Researcher: One lysine on a helix of our target, a GntR family transcriptional regulator, sits ringed by side chains of the starting nanobody.

The target sequence is: MNRDQFFFHDLSHFPIVTAKHGGAPDGYSASWIREMEMLVNNPQPFVLVVPDMRQEAGHEDRKAMVEWQTTNMPRLRARCRAFIAVERDAEALEKIRKRAEKMARAFDMPFLAVASATEAMQCAREVLGQAGPGGFNLS

The starting binder is: QVQLQESGGGLVQAGGSLRLSCAVSGITFKFALLYWYRQAPGKQRELVAIIDFLGRIEYADSAKGRFTISRDNTKNTVYLQMDNLKPEDTAVYYCNALEMWFEYWGQGTQVTVSS

Modelled complex:
């Protein structure tokens, strides 16, 4: 994958993919969807980290992104090993954890929430199996 | 913009029935996860029933066998049919919708069950 084609996702730690949000212009959902298509079409599994769950999106962009994610969840499940949200405020984190449980039930895939970016990166490595016991793969 | 409007609450005698409705606008309803919660005076809000976008249903133990959740995607409405009501069911009932990570709450409708 060409990292220069990604504006709404940071691939610098691929296969750990970090979402980039905020200040996006109206109509950005088409570009966001193209990036998601590239991620799910790539054969290498990934983990998606979302560092800020507070998003303001135009009504039409929100609908388009929700529709894509919901209708393409089987493709996401095949390639995305977890969705990991970051929330540093303890009260807000508890609310996000409850939403993550609802999402995990509905989509049959891991939705997790953690208190820091450091925790998110560690969690992502564990989900991908890169930090296995002893630091090497015997299988 | 996003609105959840509950209706159908009121006063009913024990053993009676009520049907709650929640009309939803401003989201893609067919992709929403839908919930009923309730809050009795002096108590914490508690889950009553869940229906997801695939039609899978769960109930709290207090609701099983007496309450039925359903959804009508053509009317963008979720329902709670409550039968064999008891005074313990007296509460404000809240509609809740989750569209991916976006969560919305209604203002609630009062249900009062007299003994």
């Amino acid at each position: 994958m060409n990292r220069d084609q990604f504006f709404f996702h940071d691939l610098s730690h691929f296969p750990i993919v970090t979402a980039k949000h905020g200040g996006a212009p109206d109509g950005y959902s088409a570009s966001w969807i193209r990036e998601m298509e590239m991620l799910v079409n790539n054969p290498q599994p990934f983990v998606l980290v979302v560092p800020d769950m507070r998003q303001e999106a135009g009504h039409e962009d929100r609908k388009a992104m929700v529709e894509w994610q919901t209708t393409n969840m089987p493709r996401l499940r095949a390639r995305c090993r977890a969705f990991i949200a970051v929330e540093r405020d303890a009260e807000a984190l508890e609310k996000i954890r409850k939403r993550a449980e609802k999402m995990a039930r509905a989509f049959d895939m891991p939705f997790l929430a953690v208190a820091s970016a450091t925790e998110a990166m560690q969690c992502a490595r564990e989900v991908l199996g890169q930090a296995g016991p002893g630091g090497f793969n015997l299988s | 913009q996003v609105q959840l409007q509950e209706s159908g609450g009121g006063l009913v005698q024990a053993g009676g029935s009520l049907r709650l409705s929640c009309a939803v606008s401003g989201i893609t309803f067919k992709f929403a996860l839908l919930y009923w919660y309730r809050q009795a005076p002096g108590k914490q809000r508690e889950l009553v029933a869940i229906i997801d976008f695939l039609g899978r249903i769960e109930y709290a133990d207090s609701a099983k066998g007496r309450f039925t959740i359903s959804r009508d995607n053509t009317k963008n409405t979720v329902y709670l049919q409550m039968d064999n009501l008891k005074p313990e069911d007296t509460a404000v009932y809240y509609c809740n919708a989750l569209e991916m990570w976006f969560e919305y709450w209604g203002q609630g409708t009062q249900v009062t069950v007299s003994s």

Modeller: Every structure and binding outcome here is computed, not measured. That lysine is target K102, with each chain numbered sequentially rather than by an antibody scheme. Each mutant is compared with the incumbent, the best design so far, and its mutations carry forward only if it takes over.

Researcher: In CDR3, binder L98 rests against target R99, K102 and M103. Is L to V at position 98 a downgrade?

Modeller: Yes, a predicted downgrade. Valine keeps only the contact with target R99, probably because it is too short to reach the other two.

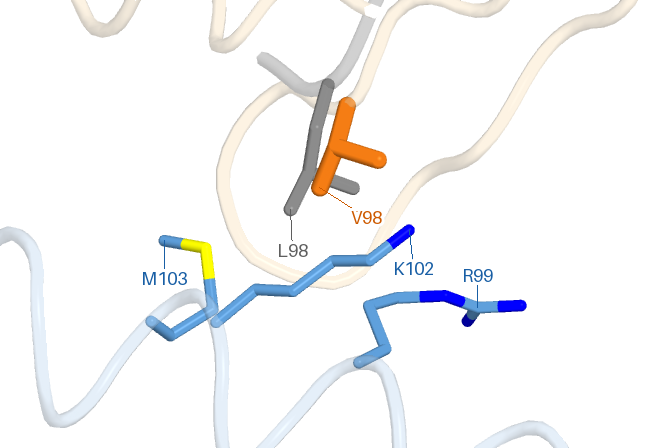
L to V at position 98, with the old side chain gray, the new one orange, and target R99, K102 and M103 blue. The close-ups each come from a single predicted structure, whose polar contacts are dashed; the text goes by what most predictions agree on, which may be fewer bonds.

Researcher: Binder E103 lies against target R99 and forms a salt bridge with K102. Does E to Q at position 103 compromise binding?

Modeller: Yes, it compromises predicted binding. Glutamine hydrogen-bonds to target R99 but loses the salt bridge. The two side chains are similar in shape, so charge likely makes the difference.

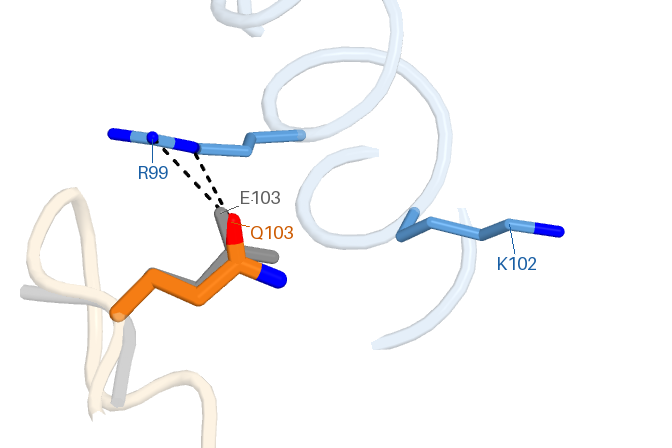
E to Q at position 103, beside target R99 and K102.

Researcher: Take G to Y at position 26, F to N at 31 and R to S at 56. The glycine backbone hydrogen-bonds to target R62, the phenylalanine covers target E67, T70 and T71, and the arginine engages target D108 and the A106 backbone. Does this mutant bind more tightly?

Modeller: No, modelled binding is weaker. Tyrosine adds contact with target H59, but asparagine keeps only T70, and serine has no steady partner. Lost aromatic packing and a lost salt bridge could both contribute.

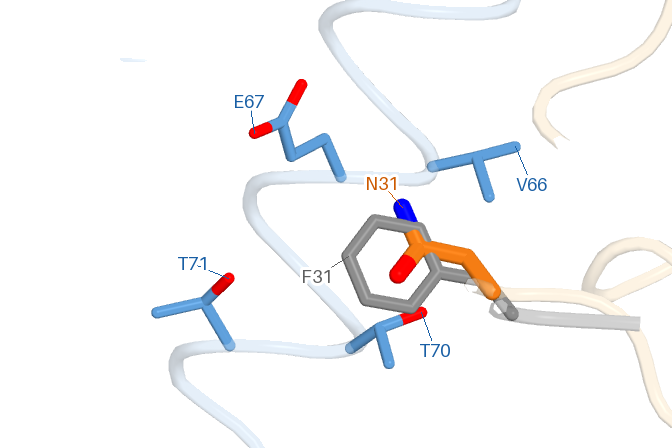
F to N at position 31, beside target E67, T70 and T71.

Researcher: Should I prioritize G to L at position 26, D to W at 52 and M to T at 100? The glycine has its backbone bond to target R62, the aspartate has no steady partner, and the methionine touches target V66, Q69, M103 and F107.

Modeller: No, deprioritize it; predicted binding falls. Leucine reaches target H59, and tryptophan meets R105 and A106. Threonine hydrogen-bonds to target Q69 but gives up M103 and F107. That hydrophobic loss may matter, though no mutation can be singled out.

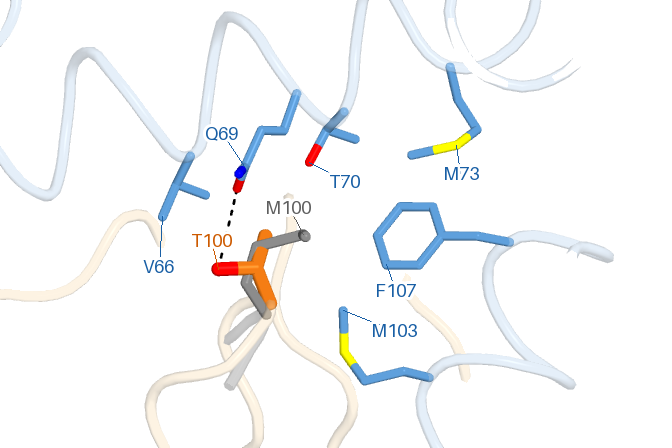
M to T at position 100, beside target V66, Q69, M103 and F107.

Researcher: Binder N96 hydrogen-bonds to target K102. Is N to L at position 96 likely to gain or lose affinity?

Modeller: It is predicted to lose affinity. Leucine only grazes the lysine and cannot accept a hydrogen bond, which probably leaves that charge less well satisfied.

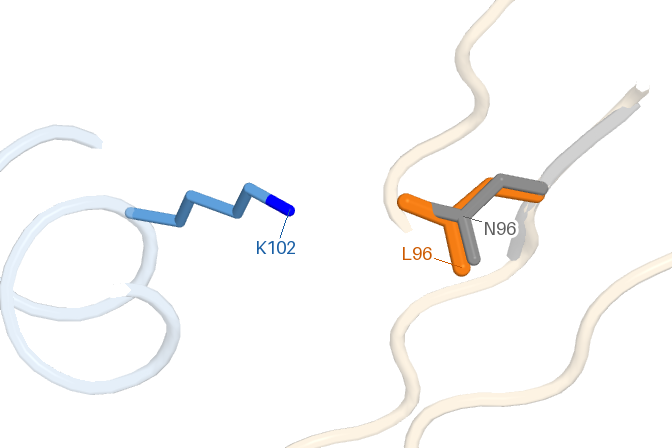
N to L at position 96, beside target K102.

Researcher: In CDR1, binder L33 contacts target K102 and A106. Should L to R at position 33 count as a downgrade?

Modeller: Yes, by prediction it should. Arginine retains only target A106, and its positive charge may be unwelcome near target K102 and R105.

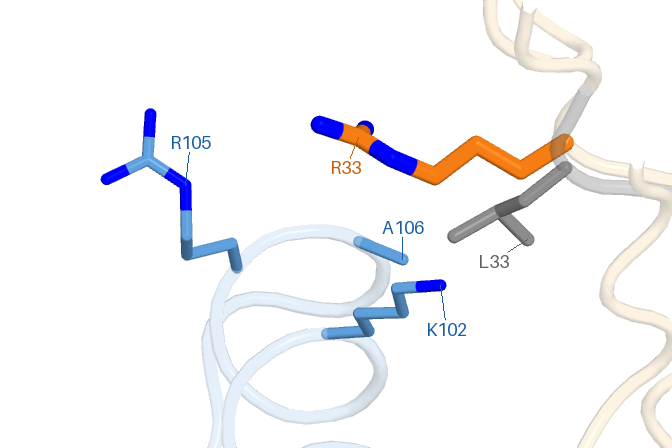
L to R at position 33, beside target K102, R105 and A106.

Researcher: Binder W101 nestles among target M53, F83, R99, A100 and F111, with a backbone hydrogen bond to R99. Does W to T at position 101 compromise binding?

Modeller: Yes, computed binding suffers. Threonine preserves the backbone bond but packs against target M53 alone. It seems too small to fill this largely hydrophobic pocket.

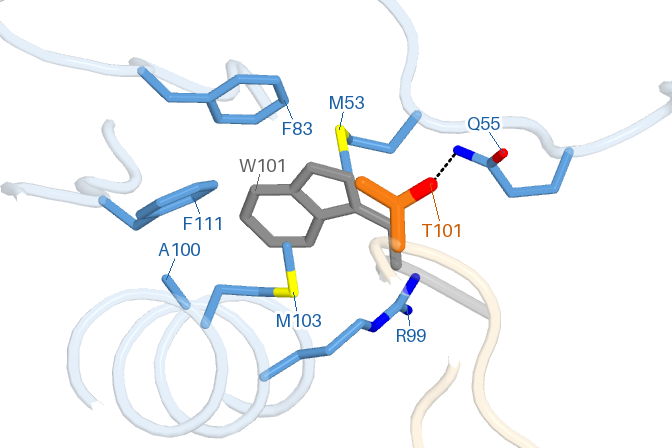
W to T at position 101, beside target M53, F83, R99 and F111.

Researcher: Binder E99 forms a salt bridge with target R62 and touches V66. Does E to R at position 99 give tighter binding?

Modeller: No, binding is predicted to weaken. The contact with target V66 survives, but the salt bridge goes, as does the bond from binder G26 to target R62. Repulsion between the arginines is a plausible cause.

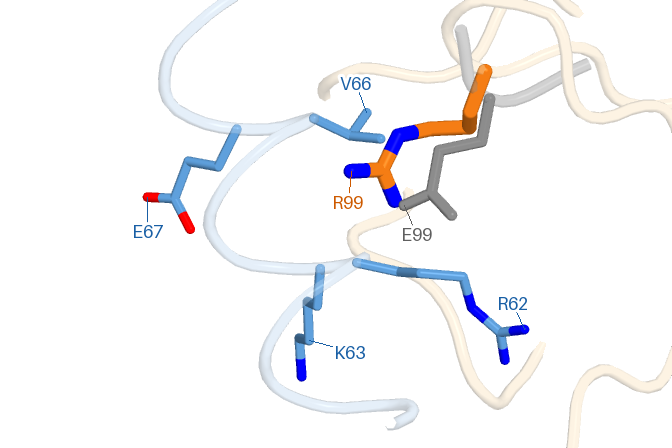
E to R at position 99, beside target R62, K63 and V66.

Researcher: Consider Y to E at position 35, R to D at 56 and E to Y at 103. Binder Y35 leans on target K102, binder R56 pairs with target D108, and binder E103 with target K102. Should I prioritize this mutant?

Modeller: No, expected binding falls sharply. No reliable docking emerges, so the new contacts are unknown. Removing two salt bridges and setting an acid opposite target D108 could explain it, but the effects cannot be separated.

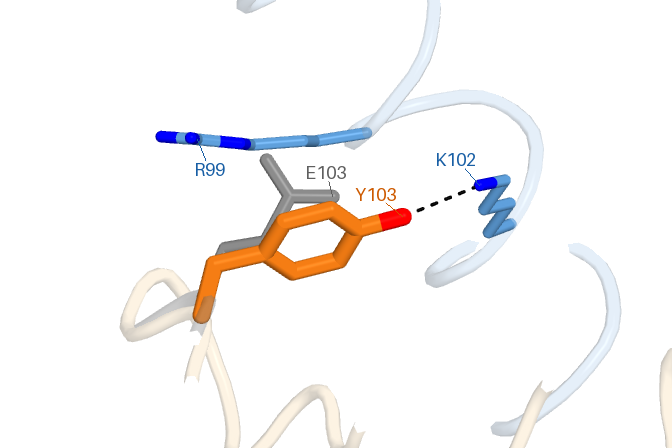
E to Y at position 103, beside target R99 and K102.

Researcher: Assess L to N at position 33, where the leucine sits against target K102 and A106.

Modeller: It is predicted to gain affinity, and becomes the incumbent. Asparagine only brushes target A106 and F107, so contacts do not explain the gain. A small, neutral, polar group may suit the lysine's surroundings better than leucine or arginine does.

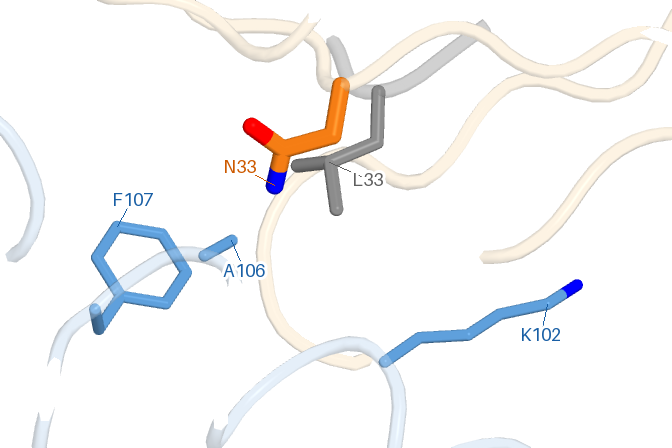
L to N at position 33, beside target K102, A106 and F107.

Researcher: Take I to N at position 27, L to F at 98 and F to S at 102. The isoleucine skims target R62, the leucine meets target R99, K102 and M103, and the phenylalanine covers target R62 and V66. Is this a downgrade?

Modeller: Yes, a large predicted downgrade. The binder cannot be placed with confidence. Crowding at position 98 or lost aromatic packing at 102 might be responsible, but neither is isolated.

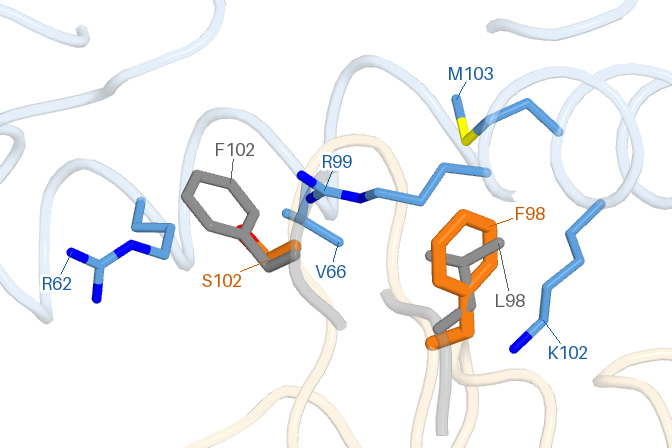
L to F at position 98 and F to S at 102, beside target R62, V66, R99, K102 and M103.

Researcher: Binder W101 now touches target A85 and I96 as well as its earlier pocket partners. Does W to L at position 101 compromise binding?

Modeller: Yes, severely in the prediction, which yields no trustworthy arrangement. Taken with the threonine mutant, this suggests that the pocket needs a large ring, and that hydrophobicity alone is insufficient.

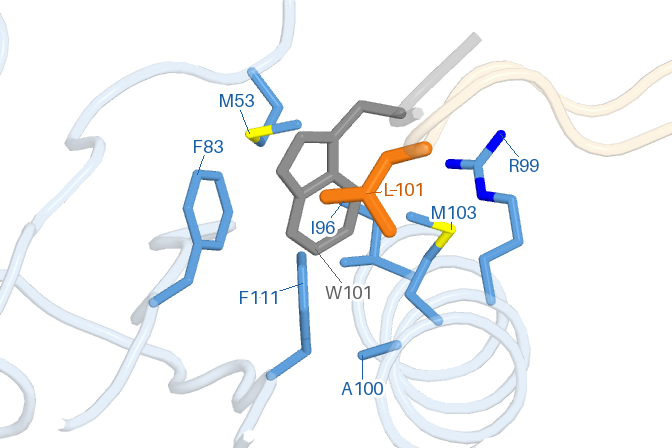
W to L at position 101, beside target M53, F83, I96 and F111.

Researcher: Consider K to R at position 30, E to D at 99 and M to V at 100. The lysine has no steady partner, the glutamate engages target R62 and V66, and the methionine touches target V66, Q69, M73, M103 and F107. Does this mutant bind more tightly?

Modeller: Yes, it is modelled to bind more tightly, and all three mutations carry forward. Arginine grazes target E67, aspartate keeps V66 without the salt bridge, and valine holds V66, Q69 and F107. Binder W101 trades target F83 and I96 for M65 and Q69, so shorter neighbours may let CDR3 settle differently.

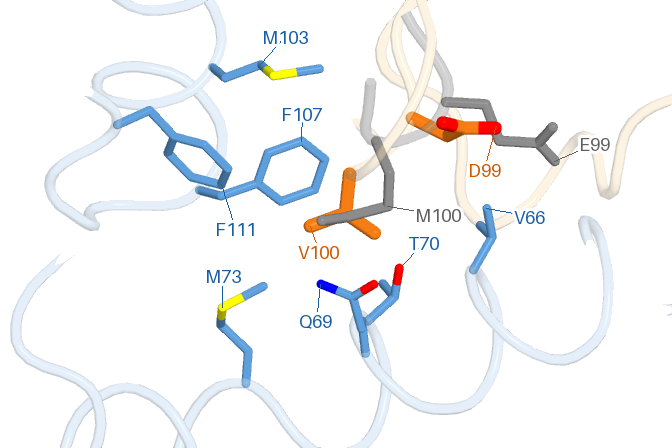
M to V at position 100 and E to D at 99, beside target V66, Q69 and F107.

Researcher: Binder R30 makes only that glancing contact with target E67. Should I prioritize the reversal, R to K at position 30?

Modeller: There is no particular reason to; predicted binding is about the same, and the incumbent keeps arginine. Lysine makes no steady contact. The preceding gain therefore probably comes from binder position 99, 100 or both.

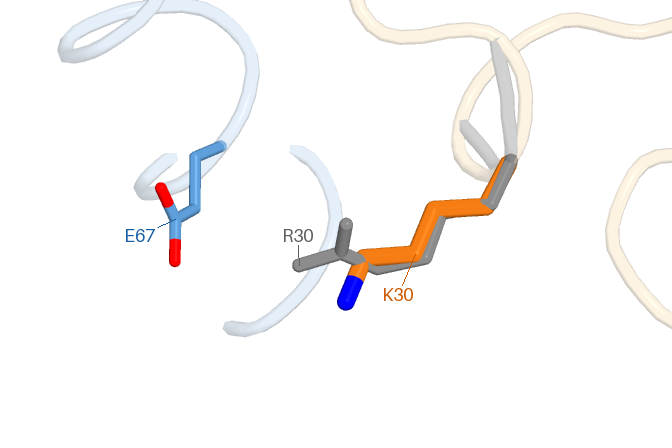
R to K at position 30, beside target E67.

Researcher: Binder E103 still touches target R99 and pairs with K102. Would E to R at position 103 gain or lose affinity?

Modeller: It is expected to lose a great deal, and no dependable complex emerges. Arginine would bring positive charge to two positive target residues, which fits the glutamine mutant's suggestion that an acid belongs here.

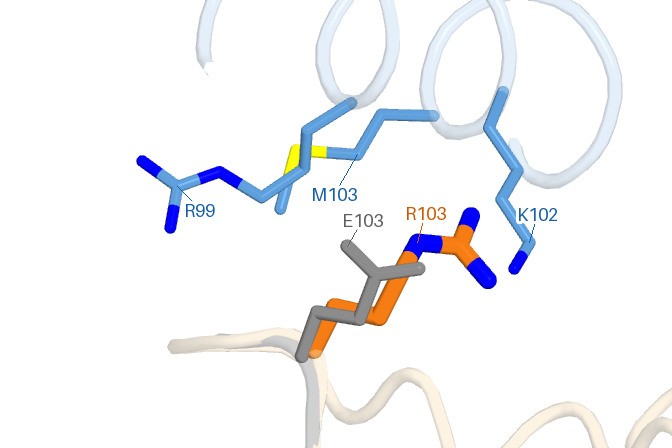
E to R at position 103, laid onto the earlier design's pose, beside target R99, K102 and M103.

Researcher: Binder D99 rests on target V66. Is D to N at position 99 a downgrade?

Modeller: Yes, a computed downgrade. Asparagine still touches target V66, while binder W101 loses target M65. Even without a salt bridge, negative charge may help near target R62 and K63, consistent with the arginine mutant here.

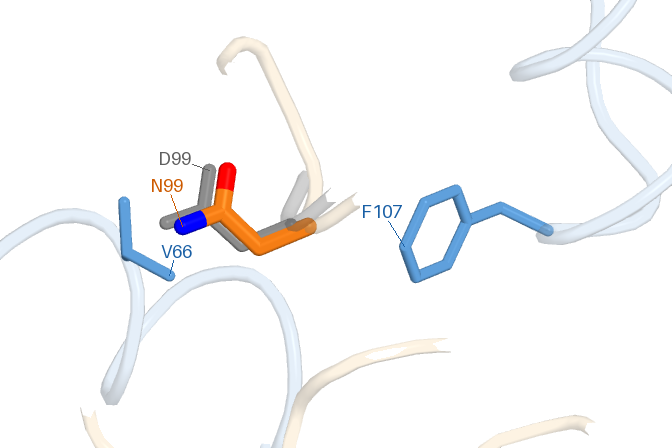
D to N at position 99, beside target V66 and F107.

Researcher: In CDR2, binder F53 lies against target T70 and F107. Does F to Y at position 53 compromise binding?

Modeller: No, it is a predicted improvement and becomes the incumbent. Tyrosine keeps both contacts, binder N33 settles against target A106, and binder R56 regains a hydrogen bond to that alanine's backbone. The hydroxyl has no evident partner, so the benefit may be indirect.

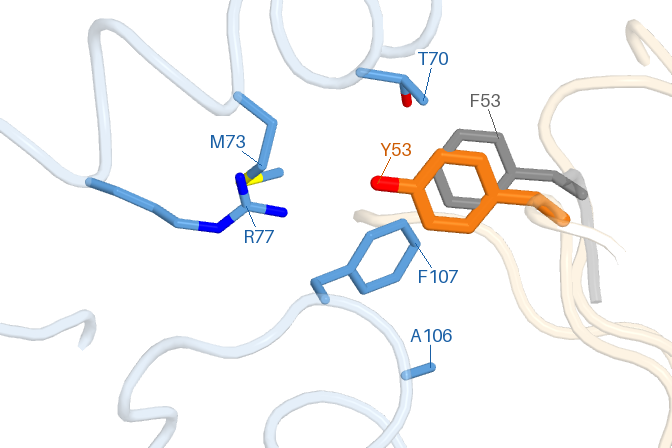
F to Y at position 53, beside target T70, A106 and F107.

Researcher: Which design is best overall?

Modeller: This incumbent, which is predicted to bind far better than the start, with a confidently modelled interface. It carries K to R at position 30, L to N at 33, F to Y at 53, E to D at 99 and M to V at 100.

Its sequence is: QVQLQESGGGLVQAGGSLRLSCAVSGITFRFANLYWYRQAPGKQRELVAIIDYLGRIEYADSAKGRFTISRDNTKNTVYLQMDNLKPEDTAVYYCNALDVWFEYWGQGTQVTVSS

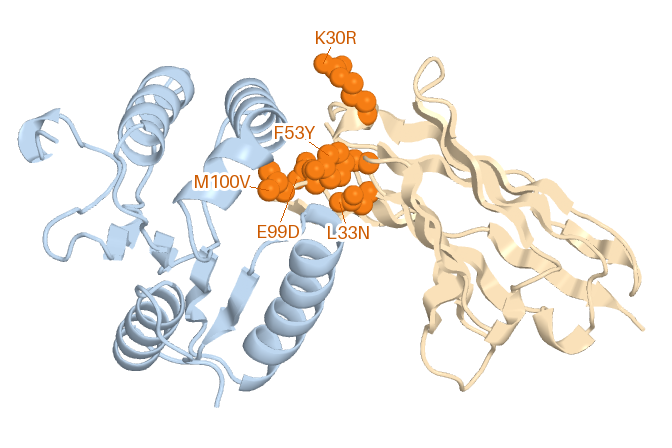
The final complex, with the target pale blue, the binder pale orange, and side chains that differ from the start as orange spheres.

Researcher: What does this target want from a binder?

Modeller: The predictions favor surrounding target K102 with an acid at binder position 103, a hydrogen-bond acceptor at 96 and leucine at 98, with a small polar asparagine nearby at 33. Binder Y35 and Y37 also meet that lysine, though neither is varied alone.

Elsewhere on the binder, they favor tryptophan at 101 for the hydrophobic pocket, aspartate at 99 together with valine at 100 against target V66, and tyrosine at 53 against target T70 and F107. Binder F31, R56 and F102 look worth keeping, on evidence from combined mutations only. The predictions argue against positive charge at binder positions 33, 99 and 103, neutralizing either of those acids, and shrinking the side chain at 98 or 101.